The target is a flavodoxin-like domain-containing protein from Fusobacterium.

Target sequence: MKKSLIVYYSLSGLTKKVVDVLKKFTDADIYEIDLEKPYSRLTAYTIGLGHCKTGYEPIIRNDIDLSDYDKIFIGGPAWWFTYAPPIHSFIKKYDLSDKVIYPFGTATSNFGSYFERFTKECKAKEMKKPLKIFKSTFKNNLEDTVKAWLDEEYIK

Starting minibinder: MDYKDMTKEELKEKIKELLSKRIKVQDIDNEGDITAESFDEDLSKESIEELQLIYLVMVQSDEEFLKKLFN

Co-folded model of the target and the binder:
Amino acid sequence: MKKSLIVYYSLSGLTKKVVDVLKKFTDADIYEIDLEKPYSRLTAYTIGLGHCKTGYEPIIRNDIDLSDYDKIFIGGPAWWFTYAPPIHSFIKKYDLSDKVIYPFGTATSNFGSYFERFTKECKAKEMKKPLKIFKSTFKNNLEDTVKAWLDEEYIK
Amino acid sequence: MDYKDMTKEELKEKIKELLSKRIKVQDIDNEGDITAESFDEDLSKESIEELQLIYLVMVQSDEEFLKKLFN
């Protein structure tokens, strides 16, 4: 029947930690965006700025069939005050117009226009309130924060 | 000095200069303390041709980015 999916990109693993908690509470399937040409720490800080500004679409190496999913979590790190380019590639490659989208992200302290831009670019059936996780949250109540958001936005 | 005339070490130092400015603006998705020096190993792994490309892209992007930040 209908399933839930977690779509994510993570460079350093911080976003992956949020995914682990989402998996724990939802038992959703997981899809990690894998790029043909991966970013490194260096390229994220150097060429990544231009990629974020221009809407560059890195090539996704791993394919997925979305036909069995009606609820999709989509998230990654904030790079240069917006969503990272792998997230851009995903929402451009796949038709999400019949899906309920649960946006989430990780940032040190500032998401900038991440979710404003994401909502404008991601054509969805329904767009939920975003889950915003800051670096400081990992030291305290990550699970409680995620659980509270799921209770509010995600129907069990 | 034109980037074509720079040695690999000169390019690395110029890129680190630009990284210092970017690190002050945003620490993107990093678990540790980050400094321009923390990129020394990353930079050493790149060819001189790749460093030339990175430098040019950074100079162009920084010009546009800094204008927006200070407007």

All structures and binding changes described here are computational predictions, not laboratory observations.

## Trial 1: Positions 25 and 27

The binder changes V25->I + D27->E brought a predicted gain and became the reference, the best design so far. At the end of helix 1, isoleucine lay against the target's F81, as valine had. In the adjoining loop, E27 kept a backbone hydrogen bond to target T108 but dropped the bond to Y45, while binder D29 gained one to target W79. Neither change was tested alone.

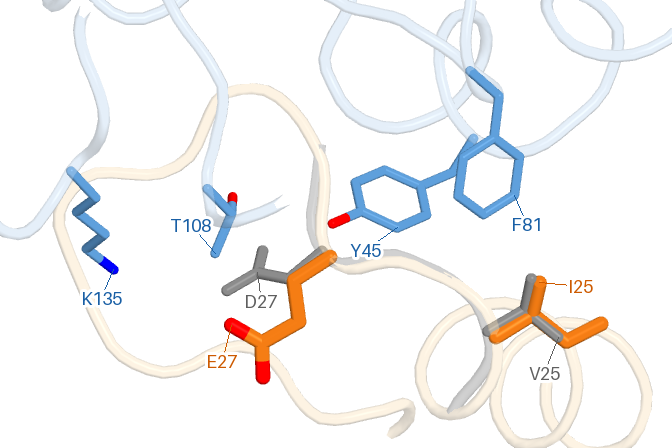
V25->I + D27->E near target Y45, F81 and T108, with old side chains gray, new ones orange and target residues blue. Only one of the repeated predictions is pictured each time, with dashes for its possible hydrogen bonds; only those that persist from model to model count as bonds in the text.

## Trial 2: Position 39

F39->Q, in the binder's helix 2, caused a large predicted loss. Phenylalanine had nestled against target R41, L42 and Y45; with glutamine, the binder could not be placed reliably. This patch probably needs a broad hydrophobic surface that a polar amide cannot supply.

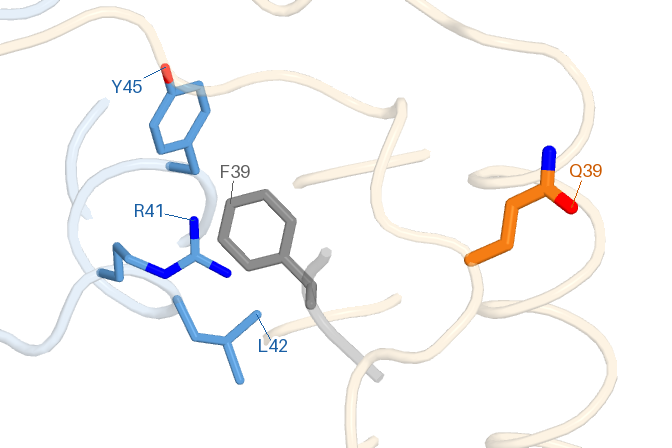
F39->Q laid onto the reference pose, beside target R41, L42 and Y45.

## Trial 3: Position 19

L19->T in helix 1 produced a large predicted loss. Both side chains touched target Y45, though binder E46 lost contact with target L42. That hardly explains so large an effect; threonine, a poorer helix former, may have unsettled the binder itself.

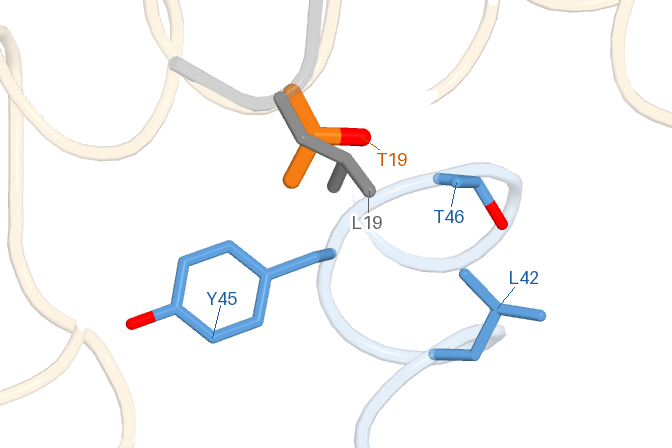
L19->T with target L42, Y45 and T46.

## Trial 4: Position 31

The loop change E31->K left predicted binding about the same and was not kept. Glutamate had formed a salt bridge with target K17 and a backbone hydrogen bond to K135. Lysine instead bonded to the backbone of target S12, touched G13 and stayed against L14. Tolerance of the reversed charge suggests the salt bridge was dispensable.

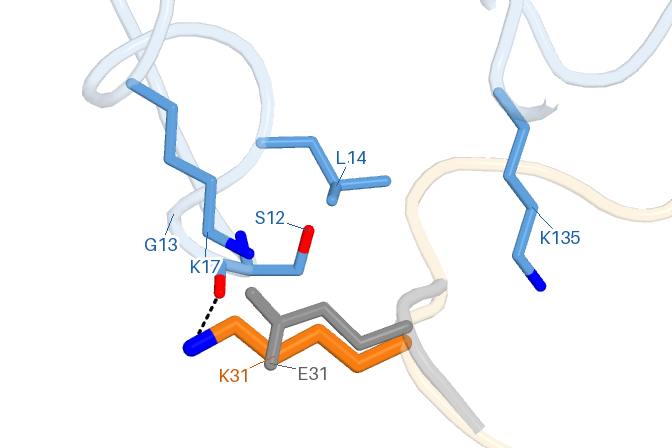
E31->K among target S12, G13, L14, K17 and K135.

## Trial 5: Positions 26 and 31

Q26->M + E31->L, both in the loop, led to a large predicted loss. Methionine still rested on target W80 and F81 but could not reproduce glutamine's hydrogen bonds to their backbones and that of N110. Binder L31 found no lasting contact, and D29 let go of target W79. Since position 31 had tolerated lysine, removing the polar Q26 is the likelier cause, though it was not isolated.

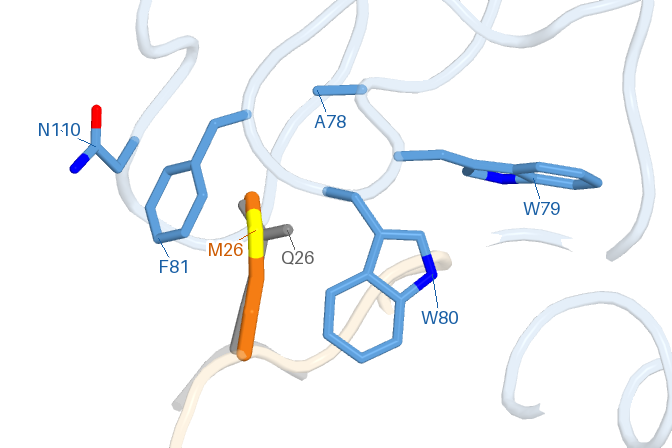
Q26->M beside target W80, F81 and N110.

## Trial 6: Position 29

Lengthening a loop side chain with D29->E made little predicted difference, so the reference stood. Glutamate retained aspartate's hydrogen bonds to target S12 and W79 and also reached the backbones of L11 and S12. The site seems to accommodate a carboxylate at either length.

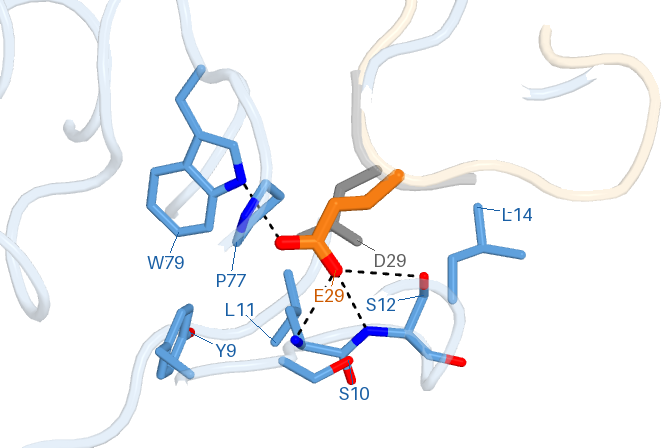
D29->E near target L11, S12, P77 and W79.

## Trial 7: Position 61

S61->D in helix 3 gave a predicted gain and joined the reference. Serine had only grazed target L49, G50 and K53, whereas aspartate hydrogen-bonded to the G50 backbone. Binder F65 also settled against target K53, and binder L66 against target L49, suggesting a better-seated helix.

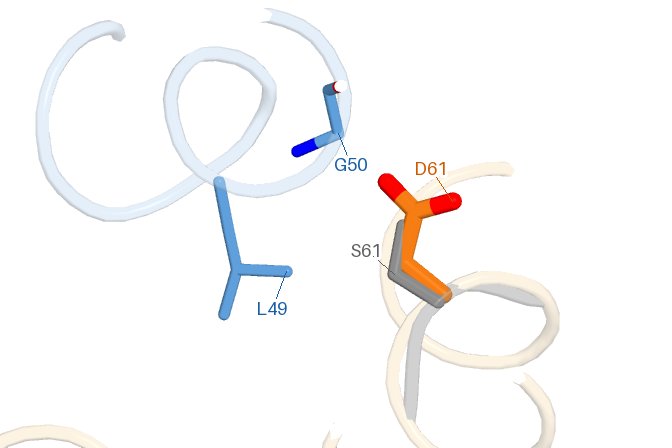
S61->D beside target L49 and G50.

## Trial 8: Positions 29 and 65

With D29->E + F65->Y, predicted binding held level, and neither change was adopted. Binder E29 again bonded to target S12 and W79. In helix 3, tyrosine kept phenylalanine's contacts with target L49 and K53, though not T54. Preserving the acid and the aromatic ring probably kept the effect small.

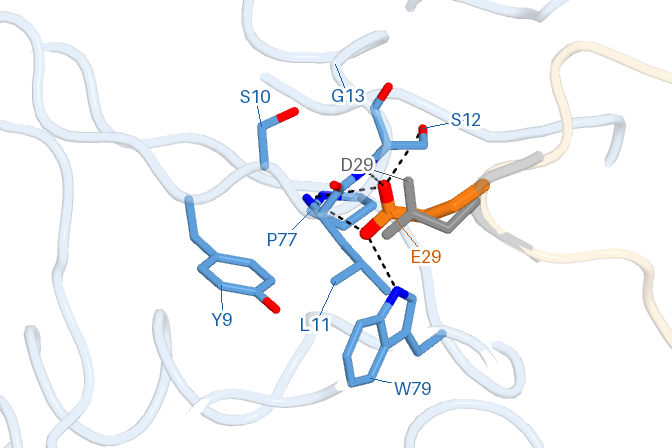
D29->E with target L11, S12, G13 and W79.

## Trial 9: Positions 19, 26, 28 and 65

L19->P + Q26->F + I28->L + F65->I resulted in a large predicted loss. The binder shifted, with P19 and I65 making no persistent contact and F26 lacking glutamine's hydrogen bonds. In the loop, I28 had fitted against target A44, Y45, W79 and W80; leucine retained only Y45 of these. Binder R22 also lost its bonds to the target backbone. Proline may have distorted helix 1, but any of the changes could have contributed.

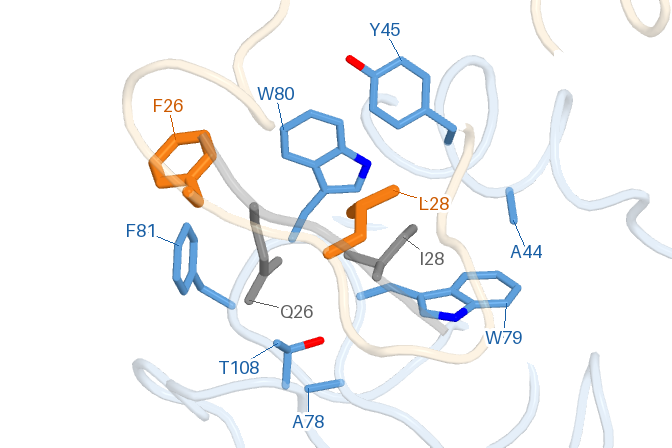
Q26->F and I28->L near target A44, Y45, W79, W80 and T108.

## Trial 10: Positions 19, 22, 31 and 69

For L19->R + R22->L + E31->N + L69->V, the outcome was a large predicted loss, with no dependable model of the complex. Binder R22 had hydrogen-bonded to the backbone of target Y45 and T46, which a leucine side chain cannot do, and R19 put a charge where leucine had met target Y45. These helix 1 changes seem likelier causes than those at the adaptable position 31 or at L69, which had no regular target contact.

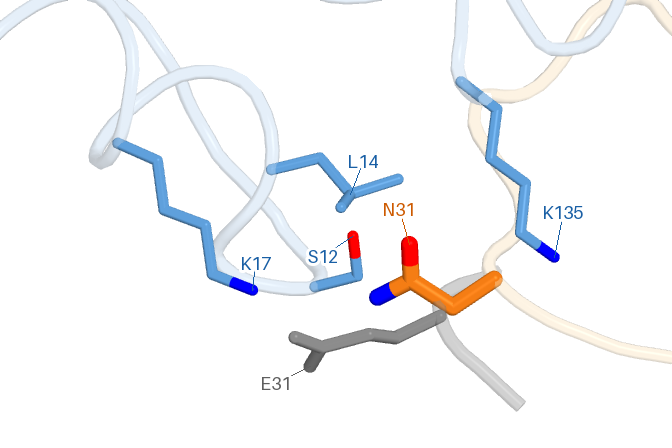
E31->N laid onto the reference pose, near target S12, L14, K17 and K135.

## Trial 11: Positions 26, 27, 29 and 65

Q26->I + E27->T + D29->I + F65->V incurred a large predicted loss. Both isoleucines gave up hydrogen bonds, and I29 moved from target S12 and W79 toward L14, T106 and A107. The smaller V65 scarcely reached target K53. Binder T27 gained a backbone bond with target W80, apparently too little to compensate.

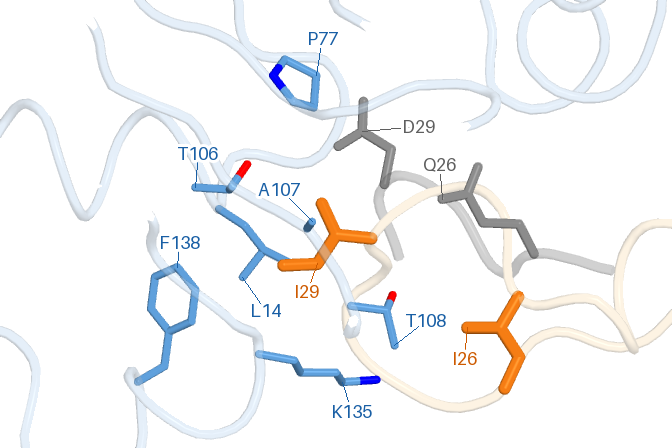
Q26->I and D29->I with target L14, T106, A107, T108 and K135.

## Trial 12: Position 65

On its own, F65->Y was predicted to be roughly neutral and was set aside. The ring again covered target L49 and K53 while leaving T54, and the added hydroxyl found no evident partner.

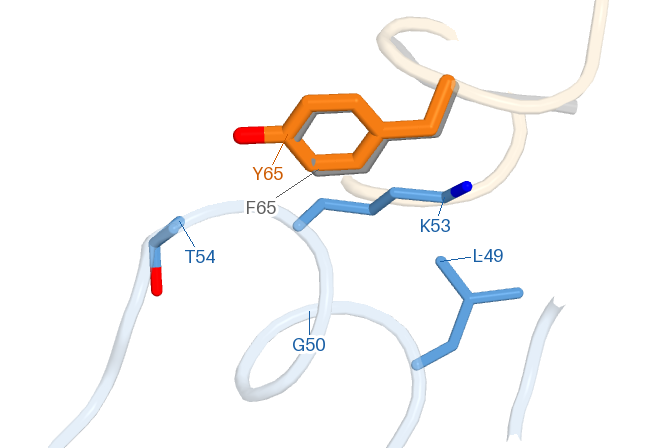
F65->Y beside target L49, G50, K53 and T54.

## Trial 13: Positions 29 and 58

Pairing D29->M + M58->Y yielded a large predicted loss. Binder M29 spread across target L14, T106, F138 and their neighbors but lost the hydrogen bonds to S12 and W79, and other loop contacts fell away. In helix 3, Y58 stayed on target T46 and added a bond to the Y45 backbone. Extra packing may be a poor substitute for the acid at 29, although the bulkier Y58 could share the blame.

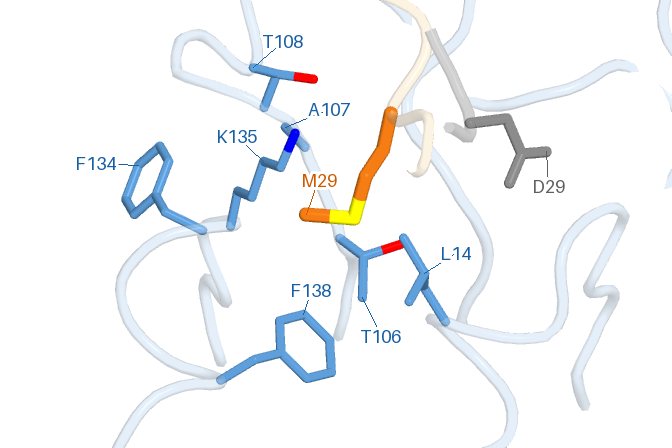
D29->M among target L14, T106, A107, T108 and F138.

## Trial 14: Positions 20, 27, 31 and 65

S20->K + E27->P + E31->P + F65->Y delivered a predicted gain, and the whole set entered the reference. Binder P27 lay against target Y45 and W80 and paired backbones with W80, while binder P31 rested on target L14. The loop's Q26 traded its bond to target W80 for one to S109.

Position 20 in helix 1 had no stable target contact before or after, and Y65 had been neutral alone. The prolines may therefore have helped by stiffening the loop in a suitable shape, though neither was introduced separately.

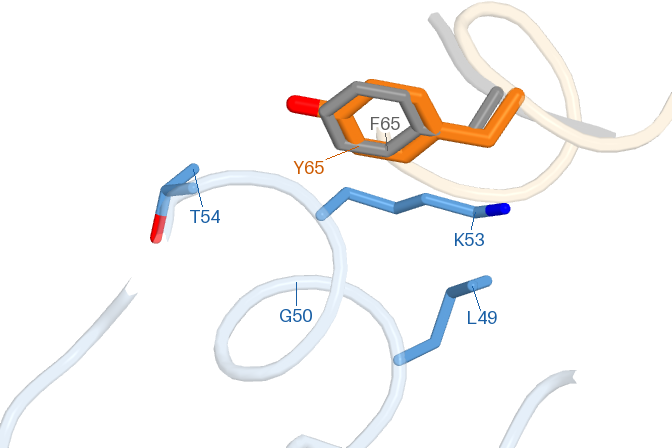
F65->Y with target L49, G50, K53 and T54.

## Trial 15: Position 42

D42->M in helix 2 barely moved the prediction, so aspartate stayed. Methionine replaced the salt bridge to target R41 with packing against it and remained on L42. The new packing may have offset the lost charge pair.

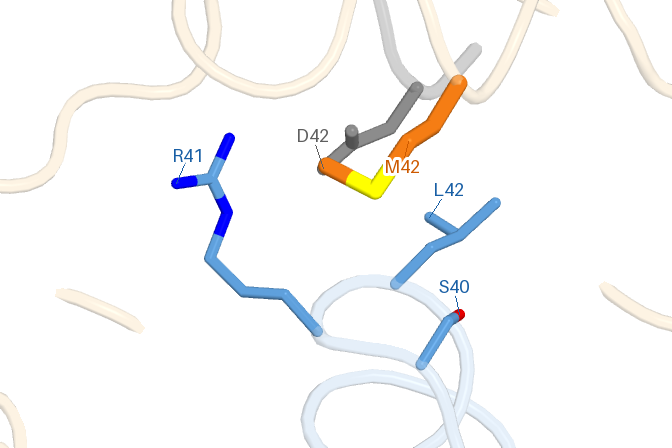
D42->M beside target S40, R41 and L42.

## Trial 16: Positions 29 and 38

D29->N + S38->N ended in a large predicted loss. In the current reference, binder D29 hydrogen-bonded to target S12, T106 and the A78 backbone; asparagine merely brushed T108, and the binder changed position. In helix 2, N38 kept only the backbone bond of serine's links to target R41. Because asparagine is about the size of aspartate, the missing charge at 29 is a plausible cause, though position 38 cannot be excluded.

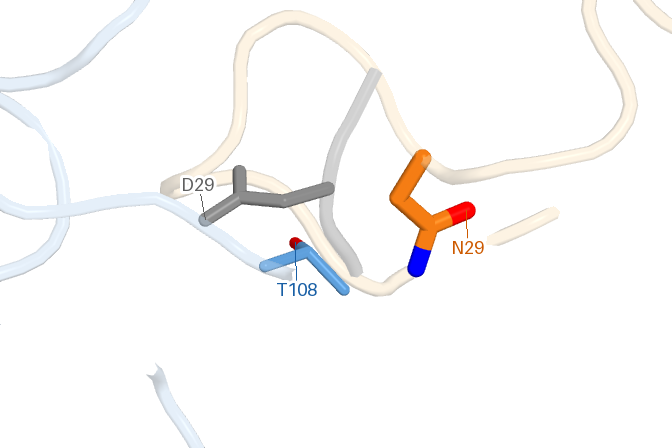
D29->N near target T108, with the earlier binder laid onto the new pose.

## Trial 17: Position 31

After P31->Q, predicted binding was essentially unchanged, and proline remained. Glutamine kept the contact with target L14 and added hydrogen bonds to K17 and the S12 backbone. Proline thus appears optional here.

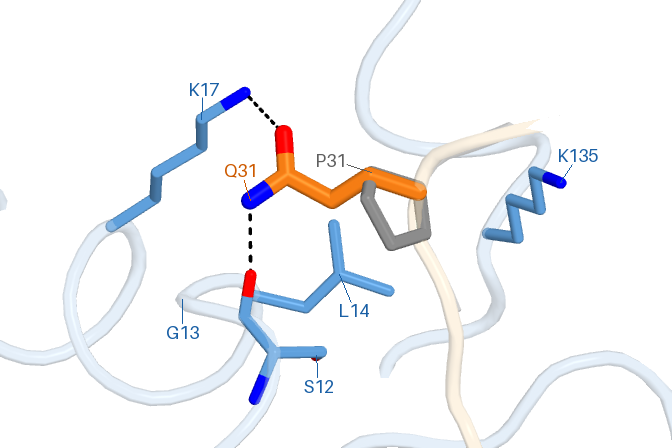
P31->Q near target S12, L14 and K17.

## Trial 18: Position 27

P27->M came with a predicted loss and was discarded. Proline had engaged target Y45 and W80, but methionine held no consistent contact, and nearby binder Q26 and N30 lost their bonds to target S109 and T108. This supports the idea that proline both fits the aromatic surface and organizes the loop.

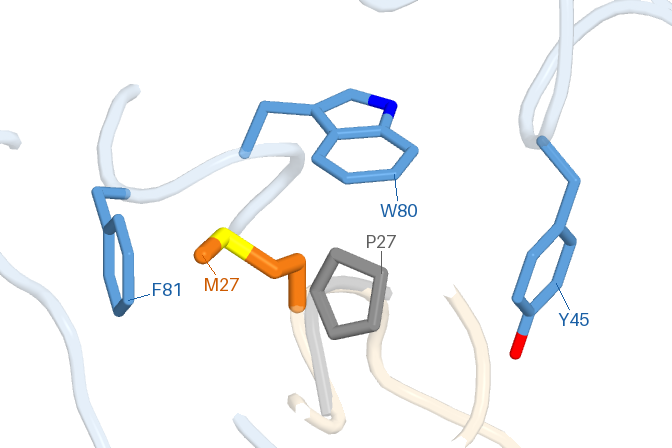
P27->M beside target Y45, W80 and F81.

## The final design

The best design came from trial 14, a large predicted gain over the start. It carried S20->K + V25->I + D27->P + E31->P + S61->D + F65->Y.

Final sequence: MDYKDMTKEELKEKIKELLKKRIKIQPIDNPGDITAESFDEDLSKESIEELQLIYLVMVQDDEEYLKKLFN

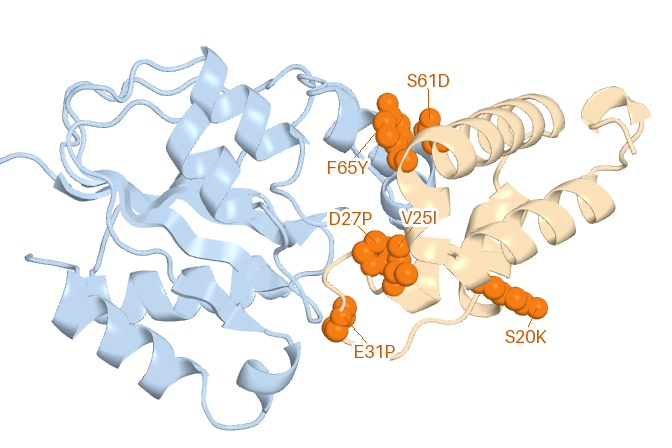
The final complex, with the target pale blue, the binder pale orange and side chains that differ from the start as orange spheres.

## What this target wants

The predictions favor a binder loop with a polar glutamine at 26, proline at 27 against target Y45 and W80, and an acid at 29 near target S12. Hydrophobic I28 sits between them, on target A44, Y45 and W79. The case for 26, 28 and 29 rests largely on combined changes.

On the binder's helices, they favor aromatic F39 against target R41, L42 and Y45, leucine at 19 and aspartate at 61. They probably also favor R22 for bonding to the target backbone, and phenylalanine or tyrosine at 65 over target L49 and K53. Binder positions 31 and 42 allow more freedom.

The predictions argue against polar replacements at binder positions 19 and 39 and against methionine at 27. Every design with a hydrophobic residue at 26 or an uncharged one at 29 also suffered a large predicted loss, even when it made new contacts.